# Side-chain replacements in a nanobody against UMP kinase

The target was UMP kinase from Gammaproteobacteria: MQTRLQRILLKLSGEALQGSEGFGIDASILDRMAQEIKELVELGIQVGVVIGGGNLFRGAGLAKAGMNRVVGDHMGMLATVMNGLAMRDALHRAYVNARLMSAIPLNGVCDTTAGQRRSACCATTA

The starting nanobody, numbered sequentially along its chain: DVQLVESGGGLVQAGGSLRVSCAASGRLSSITRMGWFRQAPGKEREFVAAILWDVGVPYYADSVKGRFTISRDSAKNTVYLQMNSLKPEDTAVYYCAAKEGFGGLRTTDASEYNYWGQGTQVTVSS

This is the structural model for those sequences.
């Protein structure tokens, strides 16, 4: 018997998590996304999710005002970690196993990914 | 309490392209999936394509893979079907459909869909 494993990577903008407020994380949108990911996992699909941070942090204006570029880059990466944590939590509440990884070491918060990634990644696990 | 209005059908030469649209209105908060079915004269209605509303994952009937692309514009509550490399056997009335609630991703049956449009005719001449 041959077992077939399918894998997909969902690239979602951070703005996709905004509700009517135009900022932040809308709980109902997040929970609906988790349920749709659950349906894919139940089909045997391995799902990875990369979510941008633009709903939580936009660095361009601060850079124009003189913010150090490395500081802005780190704040942007942390915004993606925040969205990743929200997604991992929503997936766990939907009974989907998921792991969050970040290029920034965040002991006690999430795992650390290999150093080429600038955004946090939330991945379903078996 | 959900209305679906298709547009964009018409006559096109074989090998040509056409885009059909489906605008959704009404109480959309429970809609989790939108898609397209088609029905040629004397045949059963058959699945063409669908898209998961929140995460944007598309899926297709084998007969249209690589030629058709389903997409969505969530700001306009609209789903598009871009049909390329059209063949005479693609001639049909194309129906937009929407599903309430989660589940049923394993099946492409029309019975899974709760709301339907009136249909738009696509005719592909040889």
């Amino acid at each position: 018997m041959q077992t077939r494993l399918q894998r997909i990577l969902l690239k979602l903008s951070g703005e996709a998590l905004q509700g009517s407020e135009g900022f932040g994380i809308d709980a109902s949108i997040l929970d609906r996304m988790a349920q749709e990911i659950k349906e894919l996992v139940e089909l045997g699909i391995q799902v990875g999710v990369v979510i941008g941070g633009g709903n939580l942090f936009r660095g361009a204006g601060l850079a124009k005002a003189g913010m150090n570029r490395v500081v802005g880059d780190h704040m942007g990466m942390l915004a993606t970690v925040m969205n990743g944590l929200a997604m991992r939590d929503a997936l766990h509440r939907a009974y989907v196993n998921a792991r969050l990884m970040s290029a920034i070491p965040l002991n006690g918060v999430c795992d650390t990914t290999a150093g080429q990634r600038r955004s946090a990644c939330c991945a379903t696990t078996a | 309490d959900v209305q679906l209005v298709e547009s964009g059908g018409g006559l096109v030469q074989a090998g040509g392209s056409l885009r059909v649209s489906c605008a959704a209105s009404g109480r959309l908060s429970s809609i989790t999936r939108m898609g397209w079915f088609r029905q040629a004269p004397g045949k059963e209605r058959e699945f063409v394509a669908a898209i998961l509303w929140d995460v944007g994952v598309p899926y297709y009937a084998d007969s249209v893979k690589g030629r058709f692309t389903i997409s969505r514009d969530s700001a306009k509550n609209t789903v598009y079907l871009q049909m390329n490399s059209l063949k005479p056997e693609d001639t049909a009335v194309y129906y937009c459909a929407a599903k309430e609630g989660f589940g049923g991703l394993r099946t492409t049956d029309a019975s899974e869909y709760n709301y339907w449009g009136q249909g738009t005719q696509v005719t592909v001449s040889s």

However plausible, all structures and binding effects here were computed, not measured.

## 1. Gly104Leu

The binder's Gly104, in CDR3, only grazed target Glu39. For this binder, Gly104Leu was predicted to hinder binding severely. No reliable pose emerged, so the loop may have needed glycine's flexibility or small size. The starting design remained the incumbent.

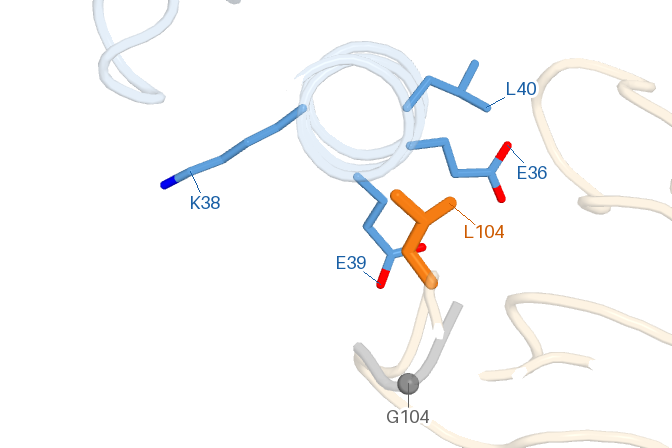
Gly104Leu laid onto the earlier pose, old residue gray and new orange, with target Glu36, Lys38, Glu39 and Leu40 in blue. Only one of the repeated predictions is pictured each time, with dashes for its possible hydrogen bonds; only those that persist from model to model count as bonds in the text.

## 2. Thr32Ser and Asp54Leu

The binder's Thr32, in CDR1, brushed target Arg32 and Glu36. Asp54, in CDR2, packed against target Arg32, Met33 and Glu36, forming a salt bridge to Arg32 but sitting near Glu36's like charge. The predicted effect was a tighter hold, and this became the incumbent.

Ser32 brushed only Glu36. Leu54 kept the packing and a backbone hydrogen bond to Glu36, while binder Leu105 and Arg106 lost contacts. Removing repulsion and placing a nonpolar group against Met33 may have outweighed the lost salt bridge, though neither replacement was isolated.

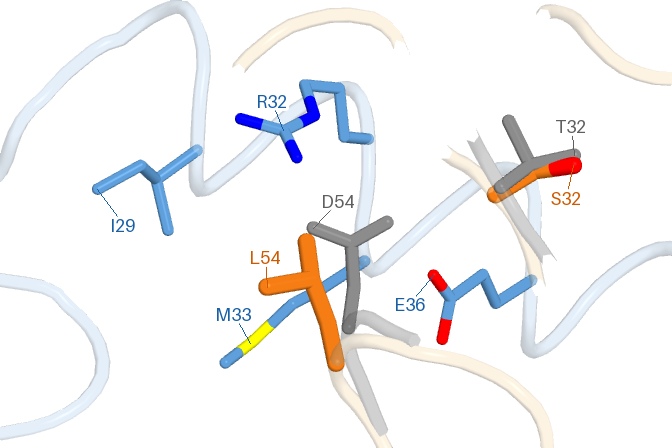
Asp54Leu and Thr32Ser with target Ile29, Arg32, Met33 and Glu36.

## 3. Leu105Gly and Arg106Met

In CDR3, Leu105 rested on target Leu43, and Arg106 no longer had a steady partner. After these replacements, the binder was predicted to hold on more tightly than the incumbent, and both were carried forward.

Gly105 merely skimmed target Glu39, while Met106 packed against Leu40 and Leu43. The pair apparently handed the hydrophobic job to a residue that reached both leucines.

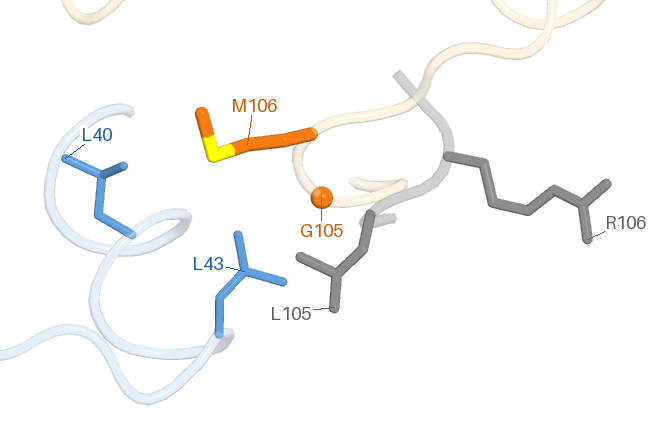
Arg106Met and Leu105Gly with target Leu40 and Leu43, the old binder laid onto the new pose.

## 4. Leu54Thr and Phe102Glu

Leu54 lay against target Arg32, Met33 and Glu36, and CDR3's Phe102 against Arg32, Gln35 and Glu36. For this variant, the modelled interface bound far worse, so the incumbent stayed.

Thr54 traded packing on Glu36 for another hydrogen bond to it, and Glu102 packed only on Gln35. Lost nonpolar surface and a new negative charge near an acidic helix face were both plausible causes.

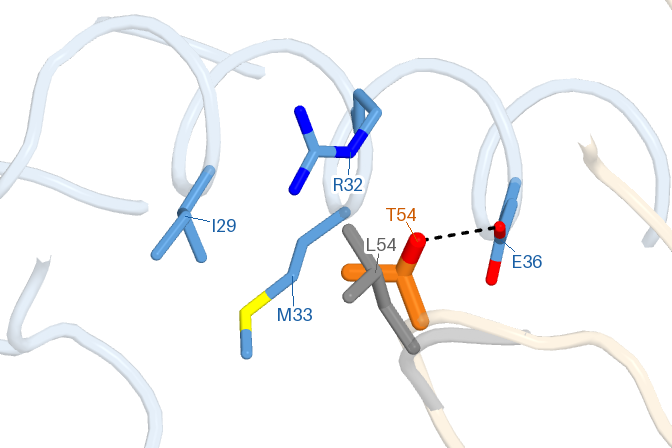
Leu54Thr with target Ile29, Arg32, Met33 and Glu36.

## 5. Ile31Ser and Leu54Thr

CDR1's Ile31 lightly touched target Arg32, while Leu54 covered Arg32, Met33 and Glu36. Following these replacements, the binder was expected to bind much less tightly, and neither was kept.

Ser31 had no steady contact. Thr54 again added a hydrogen bond to Glu36 but packed only on Met33, and binder Val55 lost target Leu10. Both threonine designs suggested that the extra bond was poor compensation for packing, although each carried a second change.

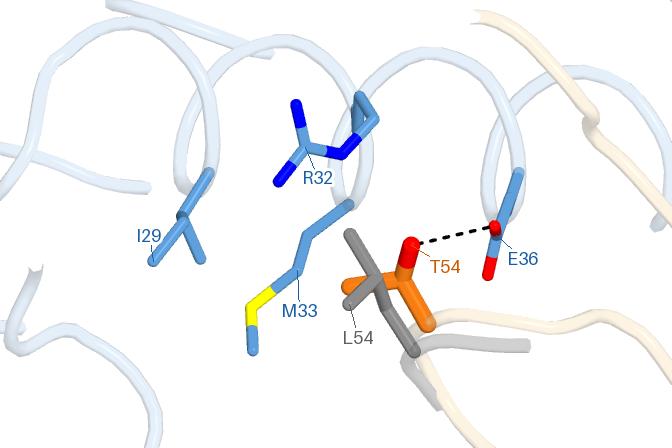
Leu54Thr beside target Ile29, Arg32, Met33 and Glu36.

## 6. Leu52Lys and Leu54Asp

Next came two CDR2 leucines: Leu52 sat on target Glu36 and Leu40, and Leu54 on Arg32, Met33 and Glu36. The replacements were predicted to hurt binding badly and were dropped.

No trustworthy pose was found. Both charges were probably costly to bury beside nonpolar target residues, but their effects could not be separated.

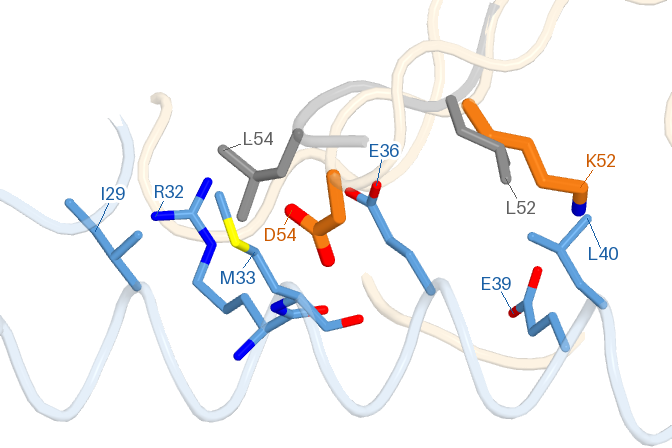
Leu54Asp and Leu52Lys laid onto the earlier pose, with target Arg32, Met33, Glu36 and Leu40.

## 7. Leu54Gln and Val57Met

Leu54 contacted target Arg32, Met33 and Glu36, and Val57, also in CDR2, contacted Leu40. For this binder, the pair was predicted to hinder binding greatly, leaving the incumbent in place.

Gln54 kept leucine's partners, and Met57 added the target's strand residues Ile8 and Leu10. The contacts did not explain the loss, though a polar amide may have suited Met33 poorly.

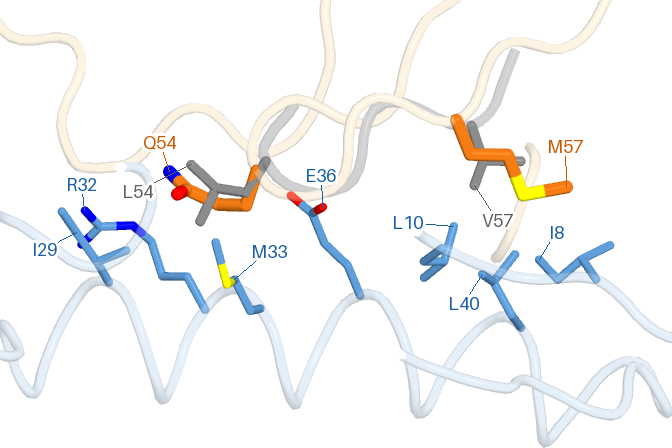
Leu54Gln and Val57Met with target Ile8, Leu10, Arg32, Met33, Glu36 and Leu40.

## 8. Leu54Ile

Here the only change was to Leu54, which sat on target Arg32, Met33 and Glu36. The computed effect was a looser hold, so leucine stayed.

Ile54 touched the same residues, but binder Val55 lost target Met33 and Phe102 lost target Arg32. Branching closer to the backbone may have disturbed these neighbours, suggesting that shape mattered as well as hydrophobicity.

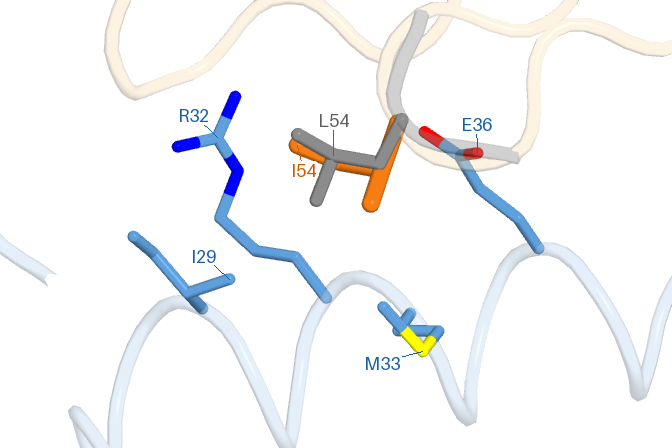
Leu54Ile with target Ile29, Arg32, Met33 and Glu36.

## 9. Leu52Thr and Gly105Ala

Leu52 packed against target Glu36 and Leu40, while Gly105 grazed Glu39. After these replacements, the modelled binder held on far more loosely than the incumbent, which was retained.

Thr52 kept both partners, Ala105 brushed target Glu42 and Leu43, and binder Val57 gained target Leu10. Nothing there accounted for the drop. Threonine may have covered Leu40 less well, or alanine may have constrained the loop.

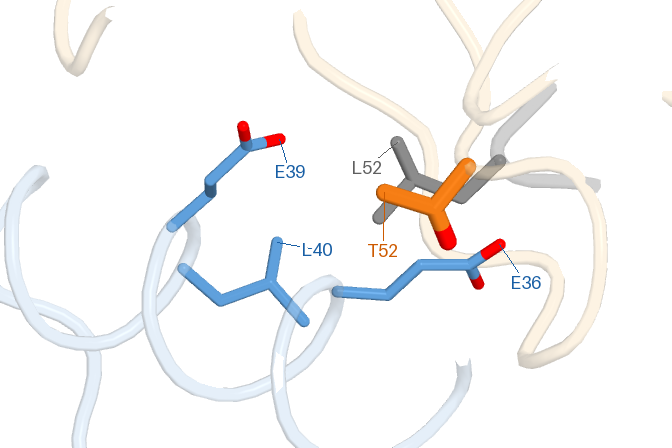
Leu52Thr with target Glu36, Glu39 and Leu40.

## 10. Ser29Phe and Ser32Gln

In CDR1, Ser29 made a backbone hydrogen bond to target Arg32, and Ser32 just reached target Glu36. For this variant, the interface was predicted to bind worse, and it was set aside.

Phe29 kept the backbone bond without adding packing, and Gln32 hydrogen-bonded to target Glu39. The contacts left the decline unexplained, although the ring may simply have been exposed to water.

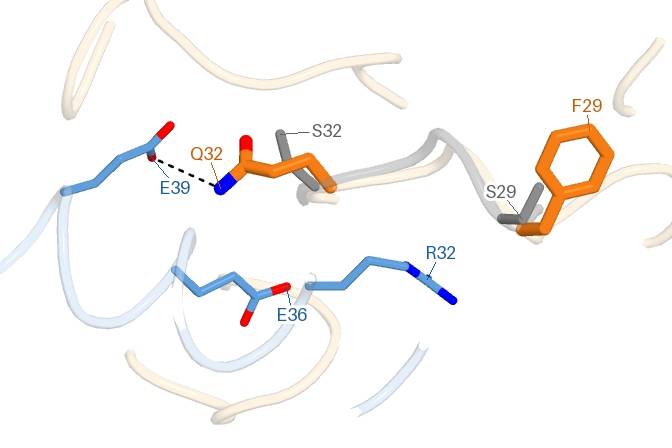
Ser29Phe and Ser32Gln with target Arg32, Glu36 and Glu39.

## 11. Leu52Phe

Leu52 rested against target Glu36 and Leu40. Following Leu52Phe, the binder was expected to bind more tightly, and it became the incumbent.

Phe52 had the same partners. Elsewhere, binder Val55 gained target Ile37, Gly105 formed a backbone hydrogen bond to Glu39, and Met106 lost Leu40. The larger ring probably filled the space over Leu40 better, consistent with the poorer showing of designs carrying lysine or threonine here.

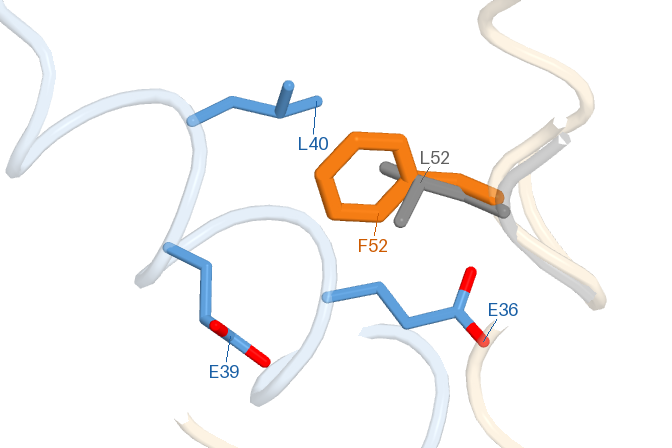
Leu52Phe with target Glu36, Glu39 and Leu40.

## 12. Ile31Val and Val55Lys

Consider Ile31, which skimmed target Arg32 and Glu36, and CDR2's Val55, which nestled among Leu10, Met33, Glu36 and Ile37. Replacing them was predicted to hurt binding severely, so the incumbent stood.

The model gave no dependable pose. A long, charged lysine in a mostly hydrophobic pocket seemed the likelier cause, though it was not tested alone.

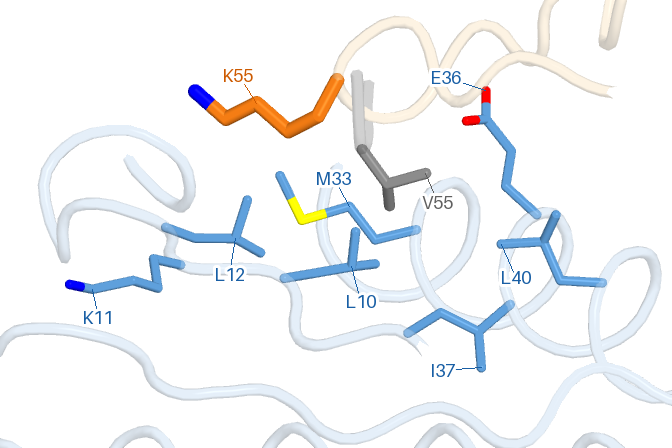
Val55Lys with target Leu10, Met33, Glu36, Ile37 and Leu40.

## 13. Phe52Leu and Leu54Asp

Phe52 covered target Glu36 and Leu40, and Leu54 covered Arg32, Met33 and Glu36. For this binder, restoring both starting residues was predicted to hinder binding greatly, and neither was kept.

Leu52 packed only on Leu40. Asp54 regained both the Arg32 salt bridge and the repulsion from Glu36. Binder Trp53 gained a backbone bond to Glu36, but Leu28 and Ser29 lost theirs to target Arg32, and Val57 lost Ile8. The salt bridge apparently could not offset these costs.

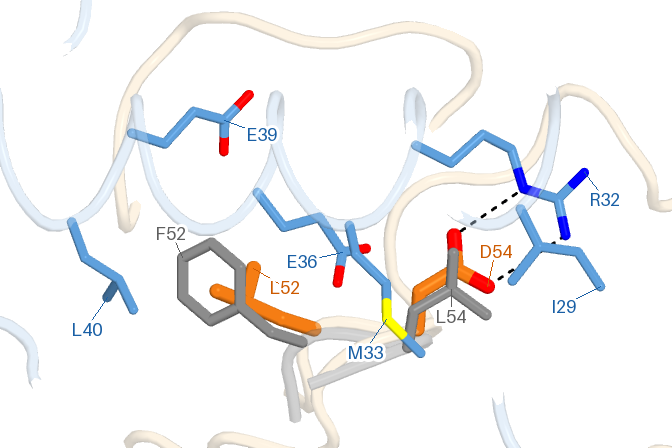
Leu54Asp and Phe52Leu with target Arg32, Met33, Glu36 and Leu40.

## 14. Leu54Arg

This replacement put a positive charge where Leu54 met target Arg32, Met33 and Glu36. The predicted hold was looser, and the incumbent remained.

Arg54 packed on Met33 and Glu36 without forming a salt bridge. It lost target Arg32, as did binder Leu28's backbone. With opposite target charges flanking this spot, either charge on the binder probably met some repulsion.

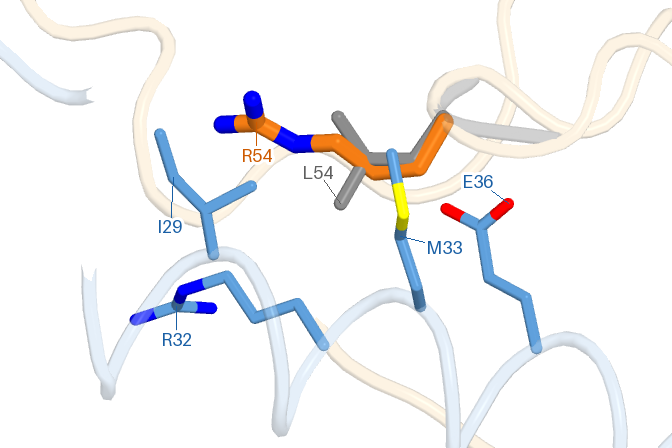
Leu54Arg with target Ile29, Arg32, Met33 and Glu36.

## 15. Val55His and Gly103Arg

Val55 packed among target Leu10, Met33, Glu36 and Ile37, while CDR3's Gly103 made a backbone hydrogen bond to Glu39. After these replacements, the binder was predicted to hold on much more loosely than the incumbent, and both were discarded.

His55 swapped Met33 for Leu40 and added a hydrogen bond to Glu36's backbone. Arg103 kept the backbone bond but formed no salt bridge. Binder Phe52 gained Glu39, while Val57 lost Ile8. A polar ring in the pocket or a crowded CDR3 could have been responsible.

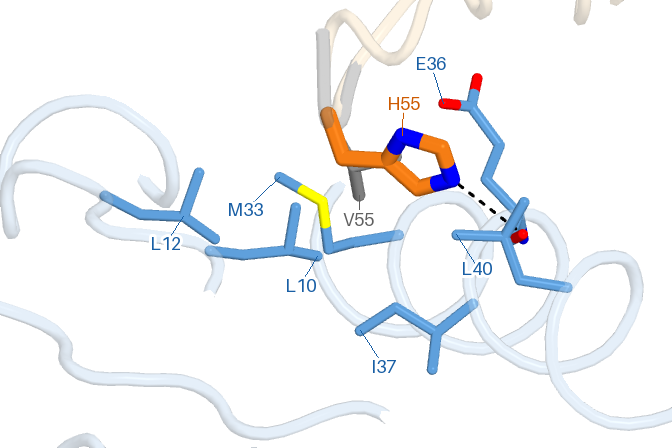
Val55His with target Leu10, Leu12, Met33, Glu36, Ile37 and Leu40.

## What the predictions favor

Design 11 was the best overall, with a confidently modelled interface and far better predicted binding than the start. It carried Thr32Ser, Leu52Phe, Asp54Leu, Leu105Gly and Arg106Met.

Its sequence: DVQLVESGGGLVQAGGSLRVSCAASGRLSSISRMGWFRQAPGKEREFVAAIFWLVGVPYYADSVKGRFTISRDSAKNTVYLQMNSLKPEDTAVYYCAAKEGFGGGMTTDASEYNYWGQGTQVTVSS

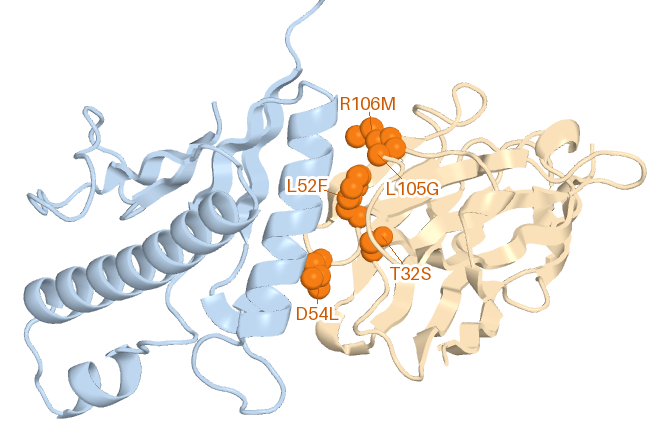
The final complex, target pale blue and binder pale orange, with side chains that differ from the start as orange spheres.

The predictions favored nonpolar CDR2 side chains against the target's helix and neighbouring strand: phenylalanine at 52 over Leu40, leucine at 54 against Met33, valine at 55 among Leu10, Met33 and Ile37, and valine at 57 on Ile8 and Leu40. In CDR3, they favored Phe102 against target Arg32 and Gln35, Met106 on Leu43, and glycines at 103 to 105. Of these preferences, only those at 52, 54 and 104 were tested with single replacements.

The target's charged residues were met largely by backbone hydrogen bonds, from binder 28 and 29 to Arg32, 54 and 55 to Glu36, and 103 and 105 to Glu39. Binder Arg33 supplied a salt bridge to Glu39. The predictions argued against charged or polar side chains at 52, 54 and 55, isoleucine at 54, added bulk in the glycine stretch, and giving up hydrophobic packing for an extra hydrogen bond.